# Fitting a minibinder to a HEAT repeat protein

A tryptophan, flanked by hydrophobic and acidic side chains, marks a helical site on the HEAT repeat domain-containing protein from Methanomassiliicoccales. This protein is the target of an 80-residue minibinder. All structures and outcomes here are computed, and none comes from an experiment.

Target sequence: MTEHIDDDLQSYFDGLMNDLNEDKDRSDELDELFQWTFLGDAEAKRRASWCVAKMAQNGIQDQRIIDILVPLTECIDPDTRYNVAWGIGEMARIGIGDDRCVNIIMELMCDLDSKVRAKAFWAATMLRDVLGIRDASLSDRIDSSDIQ

Starting binder: NPLNGGITDEEFEEIQEEAARVAVNINKIFREHDVDEATKAEARRIFDAMRIALEAGNRLAYREGVRQLRGVLDRLEAAL

The binder's first helix lies across that tryptophan, Trp36, and its second helix covers the target's Phe38. Each trial makes one or two swaps in the template, meaning the best design so far.

## The surface around the target's Trp36 and Phe38

Does R21Y with F47E at least match the template? No, it is predicted to fall far short. The binder's Arg21, on helix 1, has no lasting contact, while its Phe47, on helix 2, rests against the target's Gln35 and Phe38. The variant cannot be placed reliably. A carboxylate plausibly suits that aromatic neighbor poorly, though the swaps are not tested separately.

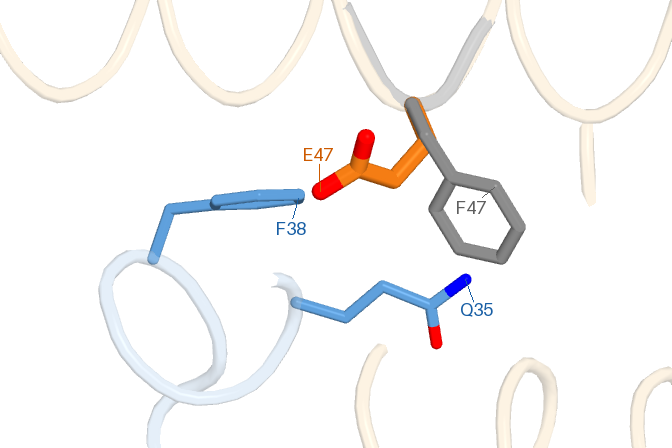
F47E laid onto the earlier pose, with the old side chain gray, the new one orange and the target's Gln35 and Phe38 blue. These views use one predicted model apiece and draw its polar contacts as dashes; the description keeps to bonds found in a majority of the models.

With A20W and Y62I, does the binder hold on any differently? Yes, its predicted hold improves, and both swaps enter the template. On helix 1, Ala20 meets only the target's Trp36, whereas Trp20 also reaches Ile5 and Leu9. On helix 3, Ile62 gives up the tyrosine's hydrogen bond to the target's Phe38 backbone. The binder's Ala23 now touches target Trp36, and its Arg44 forms a salt bridge with target Asp31. Wider hydrophobic coverage may outweigh the lost bond.

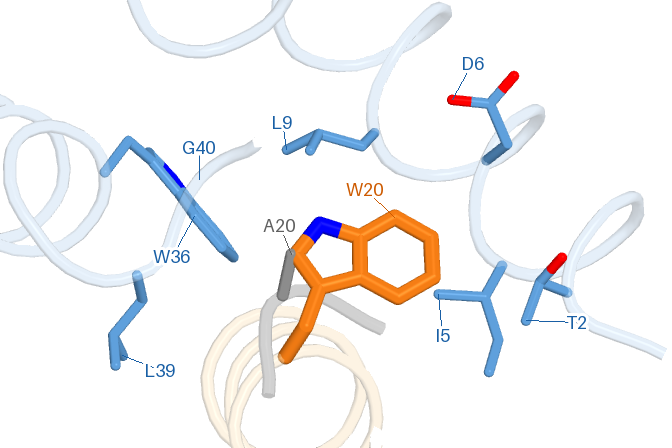
A20W among target residues including Ile5, Leu9 and Trp36.

Is N27S with R51M better, worse or the same? Far worse, by prediction, with no dependable placement on the target. In the template, Asn27 on helix 1 lies against the target's Glu32 and hydrogen bonds to its Gln35, while Arg51 on helix 2 leans on target Phe34 and Phe38. Serine may be too short for that bond, and methionine lacks arginine's flat, charged tip.

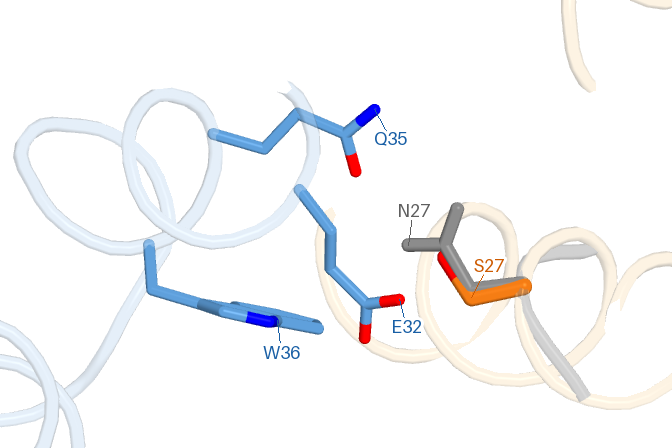
N27S laid onto the earlier pose, beside the target's Glu32, Gln35 and Trp36.

Does V24F with N27H clear the bar set by the template? No, its predicted binding is weaker. On helix 1, Val24 touches the target's Trp36, and Phe24 adds Ile5, Asp8 and Leu9. The binder's His27 stays beside target Glu32 and Gln35 but lacks the hydrogen bond. The binder also loses its Ala23 contact and the salt bridge from its Lys28 to target Asp8. These losses may cost more than the ring gains.

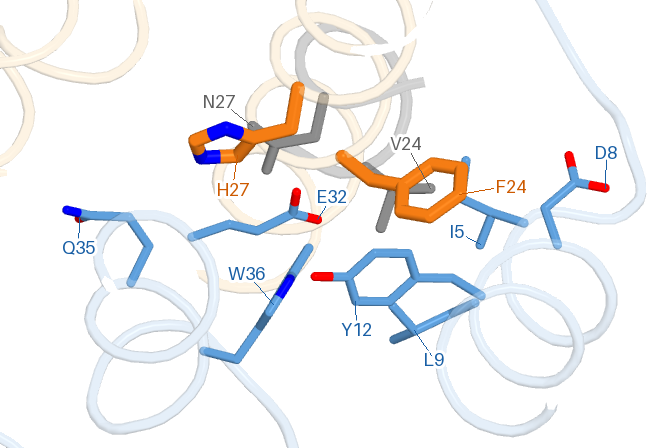
V24F and N27H with target residues including Leu9, Glu32, Gln35 and Trp36.

Does pairing V24F with A38D change the binder's hold? Yes, it is predicted to hold better, and both swaps are carried forward. Phe24 again spreads from the target's Trp36 to Ile5, Asp8 and Leu9. Binder position 38, on helix 2, makes no regular contact before or after. The gain comes despite losing the binder's Ala23 contact and its Lys28 and Arg44 salt bridges. This suggests that the ring helps and that His27 is the previous trial's liability, although A38D may contribute.

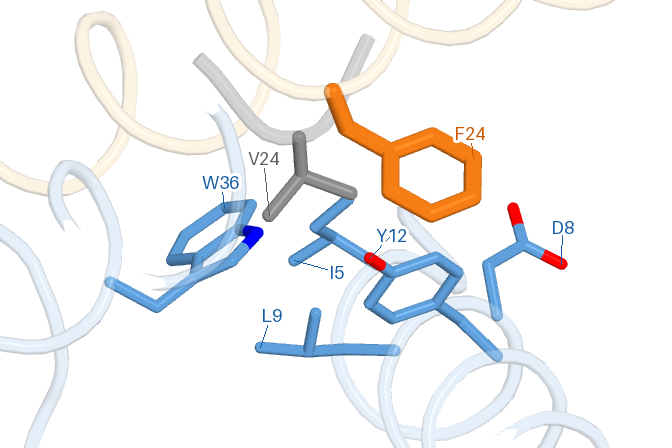
V24F beside the target's Ile5, Asp8, Leu9, Tyr12 and Trp36.

## Helix 1 opposite the target's Gln35 and Leu39

Is A23Q better than the template, worse or the same? Worse, in the prediction. The binder's Ala23 only grazes target Trp36 and Leu39, while Gln23 presses against target Gln35 and Leu39. The binder's Phe47 gains contact with target Phe34 and Phe38, and its Glu55 with Phe38. Added contacts do not explain the decline, but a longer polar side chain may crowd this spot.

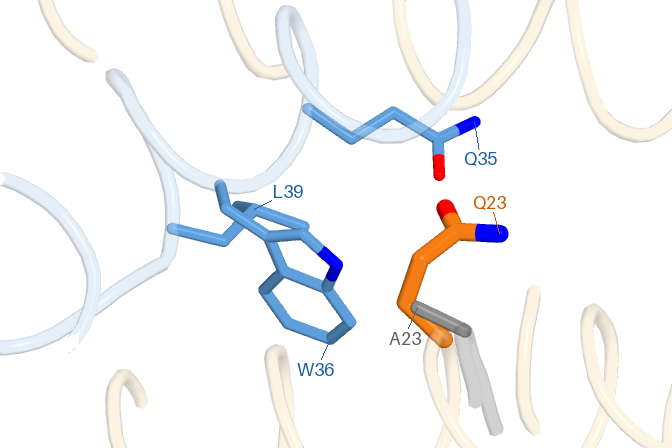
A23Q facing the target's Gln35, Trp36 and Leu39.

Can W20K with N27P keep up with the template? No, it is predicted to lag far behind. In this template, Trp20 touches the target's Trp36, Leu39, Gly40 and Asp41 and hydrogen bonds to the Leu39 backbone. Lys20 keeps only Trp36. The binder's Pro27 retains target Glu32 but loses the bond to Gln35, and proline can also distort a helix. New links from binder Ala23 to target Trp36 and binder Arg31 to target Glu29 apparently fail to compensate.

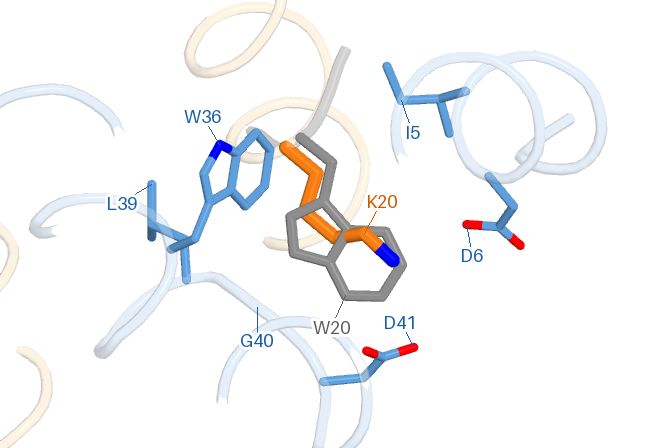
W20K with target residues including Trp36, Leu39, Gly40 and Asp41.

If N27S and R51G go in, does the hold change? Yes, the predicted hold weakens sharply, and no trustworthy complex emerges. The swaps remove the amide that bonds to the target's Gln35 and the side chain that covers its Phe34 and Phe38. Either loss could matter, and glycine may also loosen helix 2.

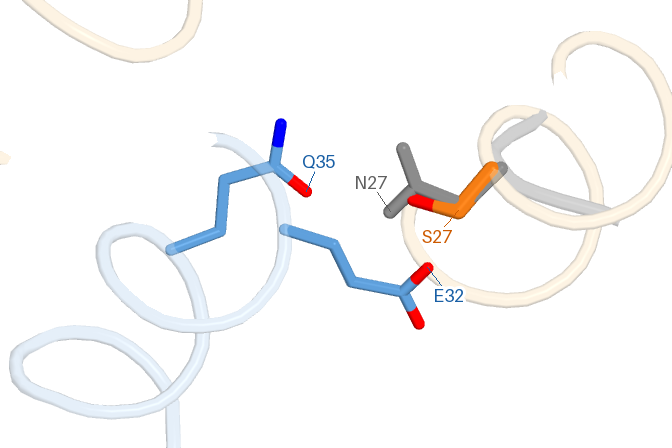
N27S laid onto the earlier pose, near the target's Glu32 and Gln35.

How does A19G with A23L compare with the template? Its computed binding is far worse. Binder position 19 just brushes target Leu39 either way. Leu23 sits against target Gln35 and Leu39, where alanine only skims Trp36 and Leu39. The binder's Phe47 gains target Phe38, but its Arg31 leaves target Tyr12. Bulk at position 23 may again shift the fit, or glycine may weaken helix 1.

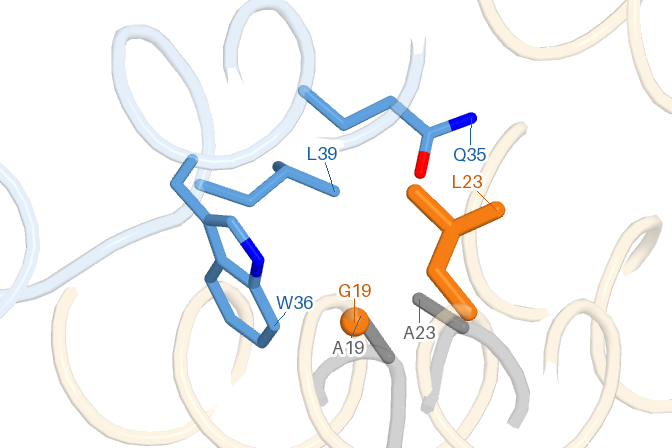
A23L and A19G opposite the target's Gln35, Trp36 and Leu39.

## Helix 2 and the target's Phe34 and Phe38

Is F47I with R51E at least as good as the template? No, it is predicted to be much poorer. Ile47 keeps the phenylalanine's contacts with target Gln35 and Leu39 and adds Phe38, while Glu51 still meets target Phe34 and Phe38. The binder's Ala23 gains target Trp36, and its Phe24 gains target Tyr12. With no contact lost, chemistry may be the cause: aromatic faces favor a positive neighbor over a negative one.

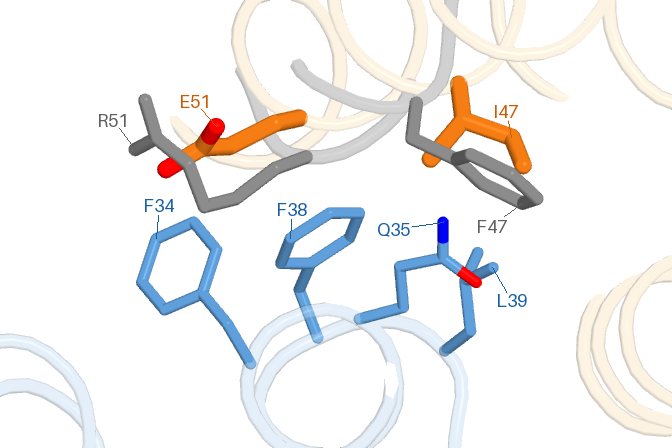
F47I and R51E against the target's Phe34, Gln35, Phe38 and Leu39.

Do N27F and F47L alter the binder's grip? Yes, the modelled grip is far weaker. Phe27 touches the target's Glu32 and Gln35 but cannot make asparagine's hydrogen bond. Leu47 keeps target Gln35 and trades Leu39 for Phe38, and the binder's Arg44 regains its salt bridge to target Asp31. The missing hydrogen bond is a recurring suspect, though F47L may share the blame.

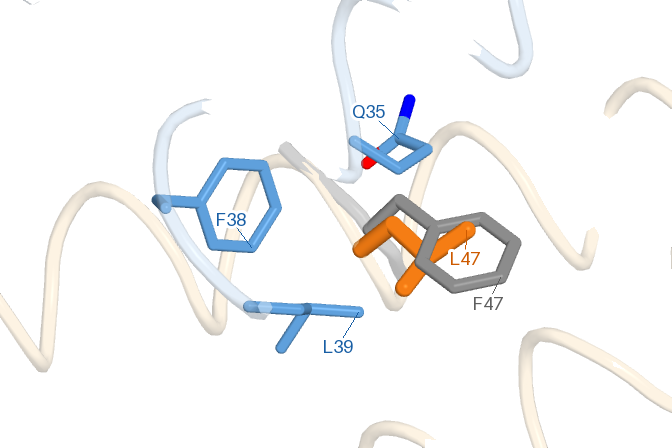
F47L beside the target's Gln35, Phe38 and Leu39.

Is R51V alone better, worse or the same? Far worse, by prediction. Arg51 spans the target's Phe34 and Phe38, but the short valine reaches only Phe38. The binder's Phe24 also loses target Ile5, while its Arg44 bridges to target Asp31. This single swap shows that position 51 matters in its own right.

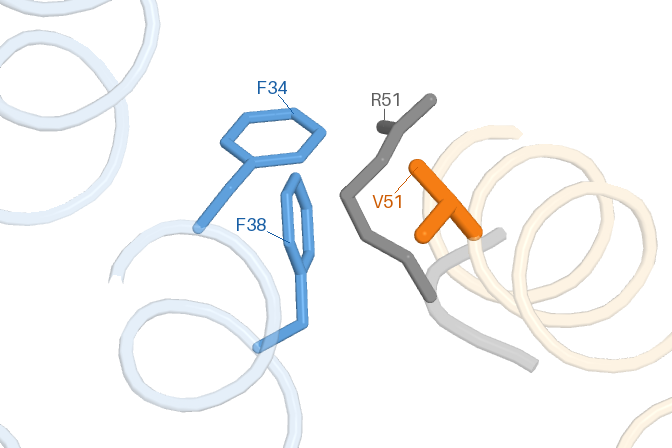
R51V next to the target's Phe34 and Phe38.

Does R51L measure up to the template? No, its predicted binding falls far below. Like arginine, leucine touches both target Phe34 and Phe38, although the binder's Phe24 again loses target Ile5. Reaching both rings seems insufficient. Arginine's flat guanidinium group may offer stacking or cation–π attraction that leucine cannot.

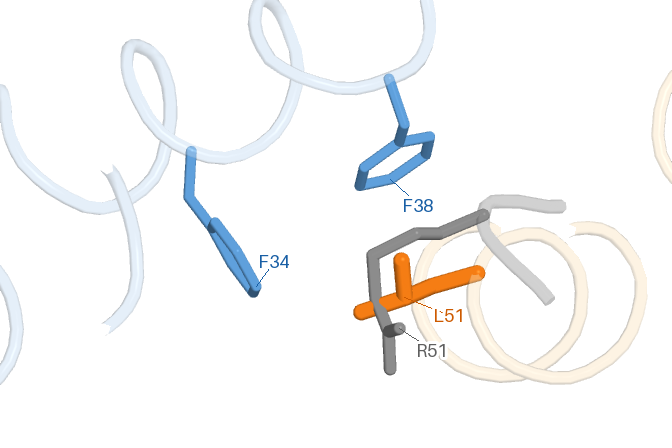
R51L next to the target's Phe34 and Phe38.

With R44L and R51Y, does the binder hold on differently? Yes, it is predicted to lose much of its hold. Tyr51 keeps the target's Phe34 and Phe38 and adds Pro71. On helix 2, Arg44 only skims target Asp31 in this template, whereas Leu44 sits against it. Putting a hydrocarbon beside that carboxylate in place of a positive charge may be costly, but this trial cannot separate the swaps.

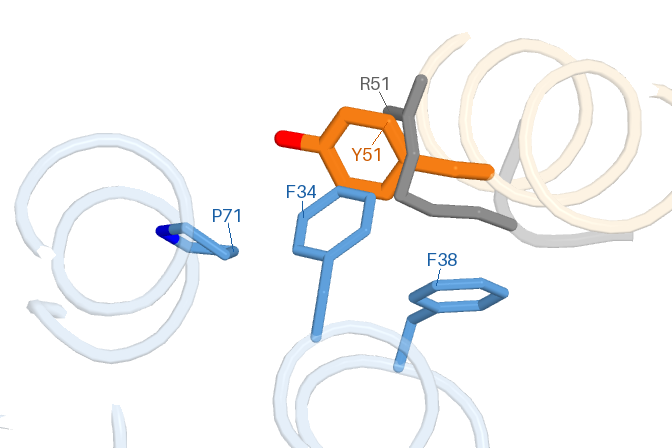
R51Y with the target's Phe34, Phe38 and Pro71.

Where does A23W with R51V stand against the template? Far lower in predicted binding, with its position on the target uncertain. R51V is already damaging alone, so the effect of A23W is unclear. Tryptophan may be hard to fit where alanine lightly touches the target's Trp36 and Leu39.

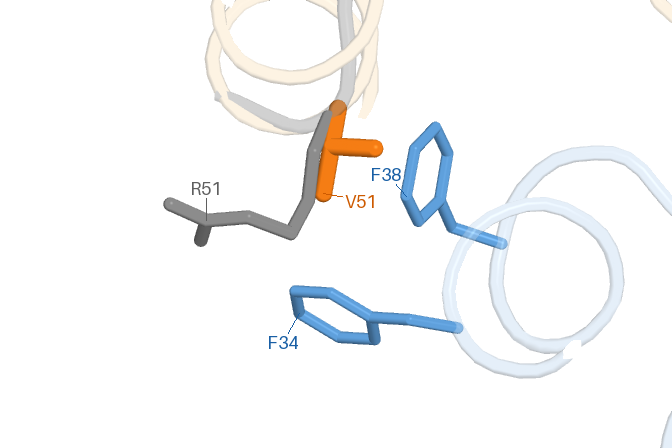
R51V laid onto the earlier pose, by the target's Phe34 and Phe38.

## Along helix 1 and across to helix 2

Does W20K alone meet the template's standard? Yes, it is predicted to surpass it, and Lys20 joins the template. Lysine keeps the target's Trp36 and Leu39, giving up Gly40, Asp41 and the backbone hydrogen bond, while the binder's Arg21 gains target Ile5. Lysine's carbon chain may supply enough hydrophobic contact while its charge suits an acidic target. The result also points to proline as the problem in the earlier pairing with N27P.

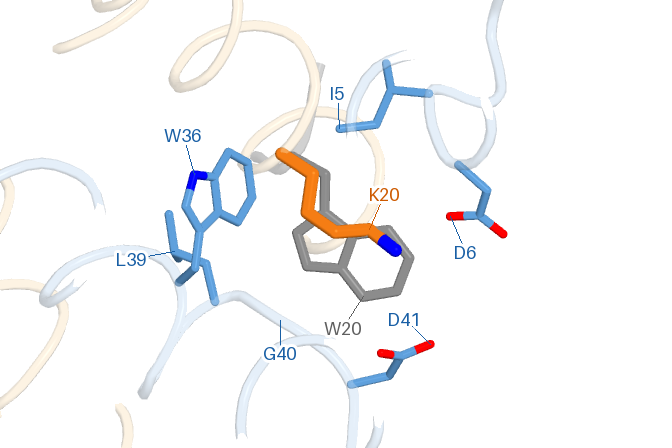
W20K near target residues including Ile5, Trp36, Leu39 and Asp41.

Do E17Q and R51Y make a difference to the hold? Not really: predicted binding is about the same, and the template stays. On helix 1, Glu17 has no stable contact, and Gln17 just grazes the target's Thr2. Tyr51 covers target Phe34 and Phe38 as arginine does, while the binder's Lys20 loses target Leu39. A flat ring may thus substitute for guanidinium. That casts suspicion on R44L in the earlier tyrosine trial, although the templates differ and E17Q could mask a cost.

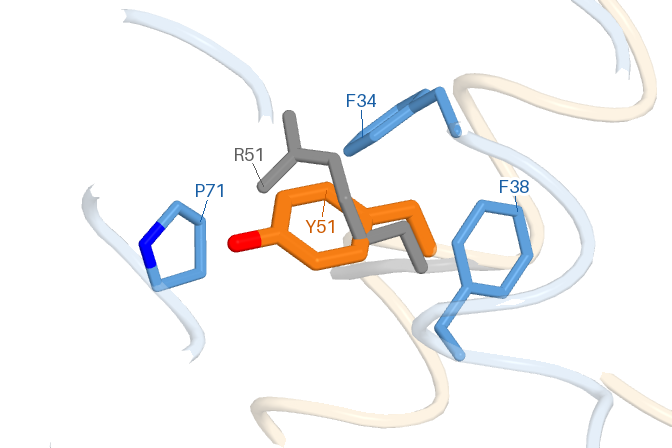
R51Y beside the target's Phe34, Phe38 and Pro71.

Is K20M with R31I better, worse or the same? Far worse, as computed, and the binder adopts a different pose. In the template, Lys20 meets the target's Trp36 and Leu39, while Arg31 on helix 1 rests on target Tyr12 and forms a salt bridge with Glu32. Met20 instead meets target Glu74 and Arg81, and Ile31 meets target Arg141 and Ser144. The positive side chains may help orient the binder at the original site.

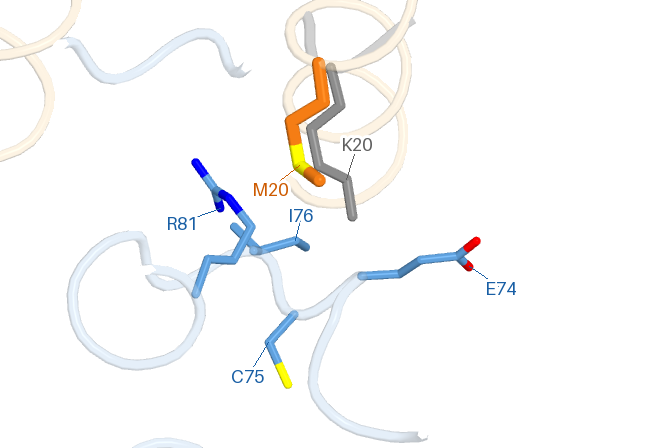
K20M with the old binder laid onto the new pose, near the target's Glu74, Cys75, Ile76 and Arg81.

## What the target wants

The best design carries A20K, V24F, A38D and Y62I. It is predicted to bind far better than the start, with a confidently modelled interface.

Final binder: NPLNGGITDEEFEEIQEEAKRVAFNINKIFREHDVDEDTKAEARRIFDAMRIALEAGNRLAIREGVRQLRGVLDRLEAAL

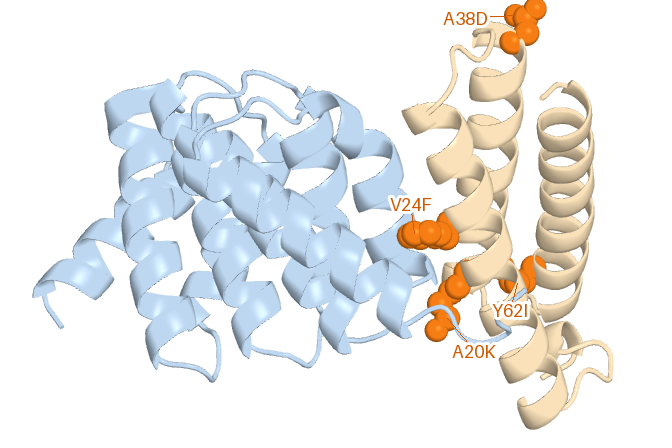
The final complex, with the target pale blue, the binder pale orange and side chains that differ from the start as orange spheres.

On binder helix 1, the predictions favor a phenylalanine at position 24 to cover the target's Ile5, Leu9 and Trp36, and a lysine at 20 along its Trp36 and Leu39. They also favor keeping Asn27 to hydrogen bond with target Gln35, Arg31 to pair with target Glu32, and a small alanine at 23.

On helix 2, they favor a flat-ended side chain at 51, arginine or possibly tyrosine, over the target's Phe34 and Phe38. The binder's Phe47 lies against target Gln35 and Leu39, its Arg44 pairs with target Asp31, and its Leu54, never varied, touches target Phe38. The evidence for binder positions 24, 27, 31, 44 and 47 comes only from paired swaps and is less certain.

The predictions argue against larger residues at 23, aliphatic or acidic ones at 51, proline or glycine within these helices, and hydrophobic replacements for the polar side chains at 27, 31 and 44. Extra contact alone is a poor guide, so choose each side chain for the chemistry of the target residues it faces.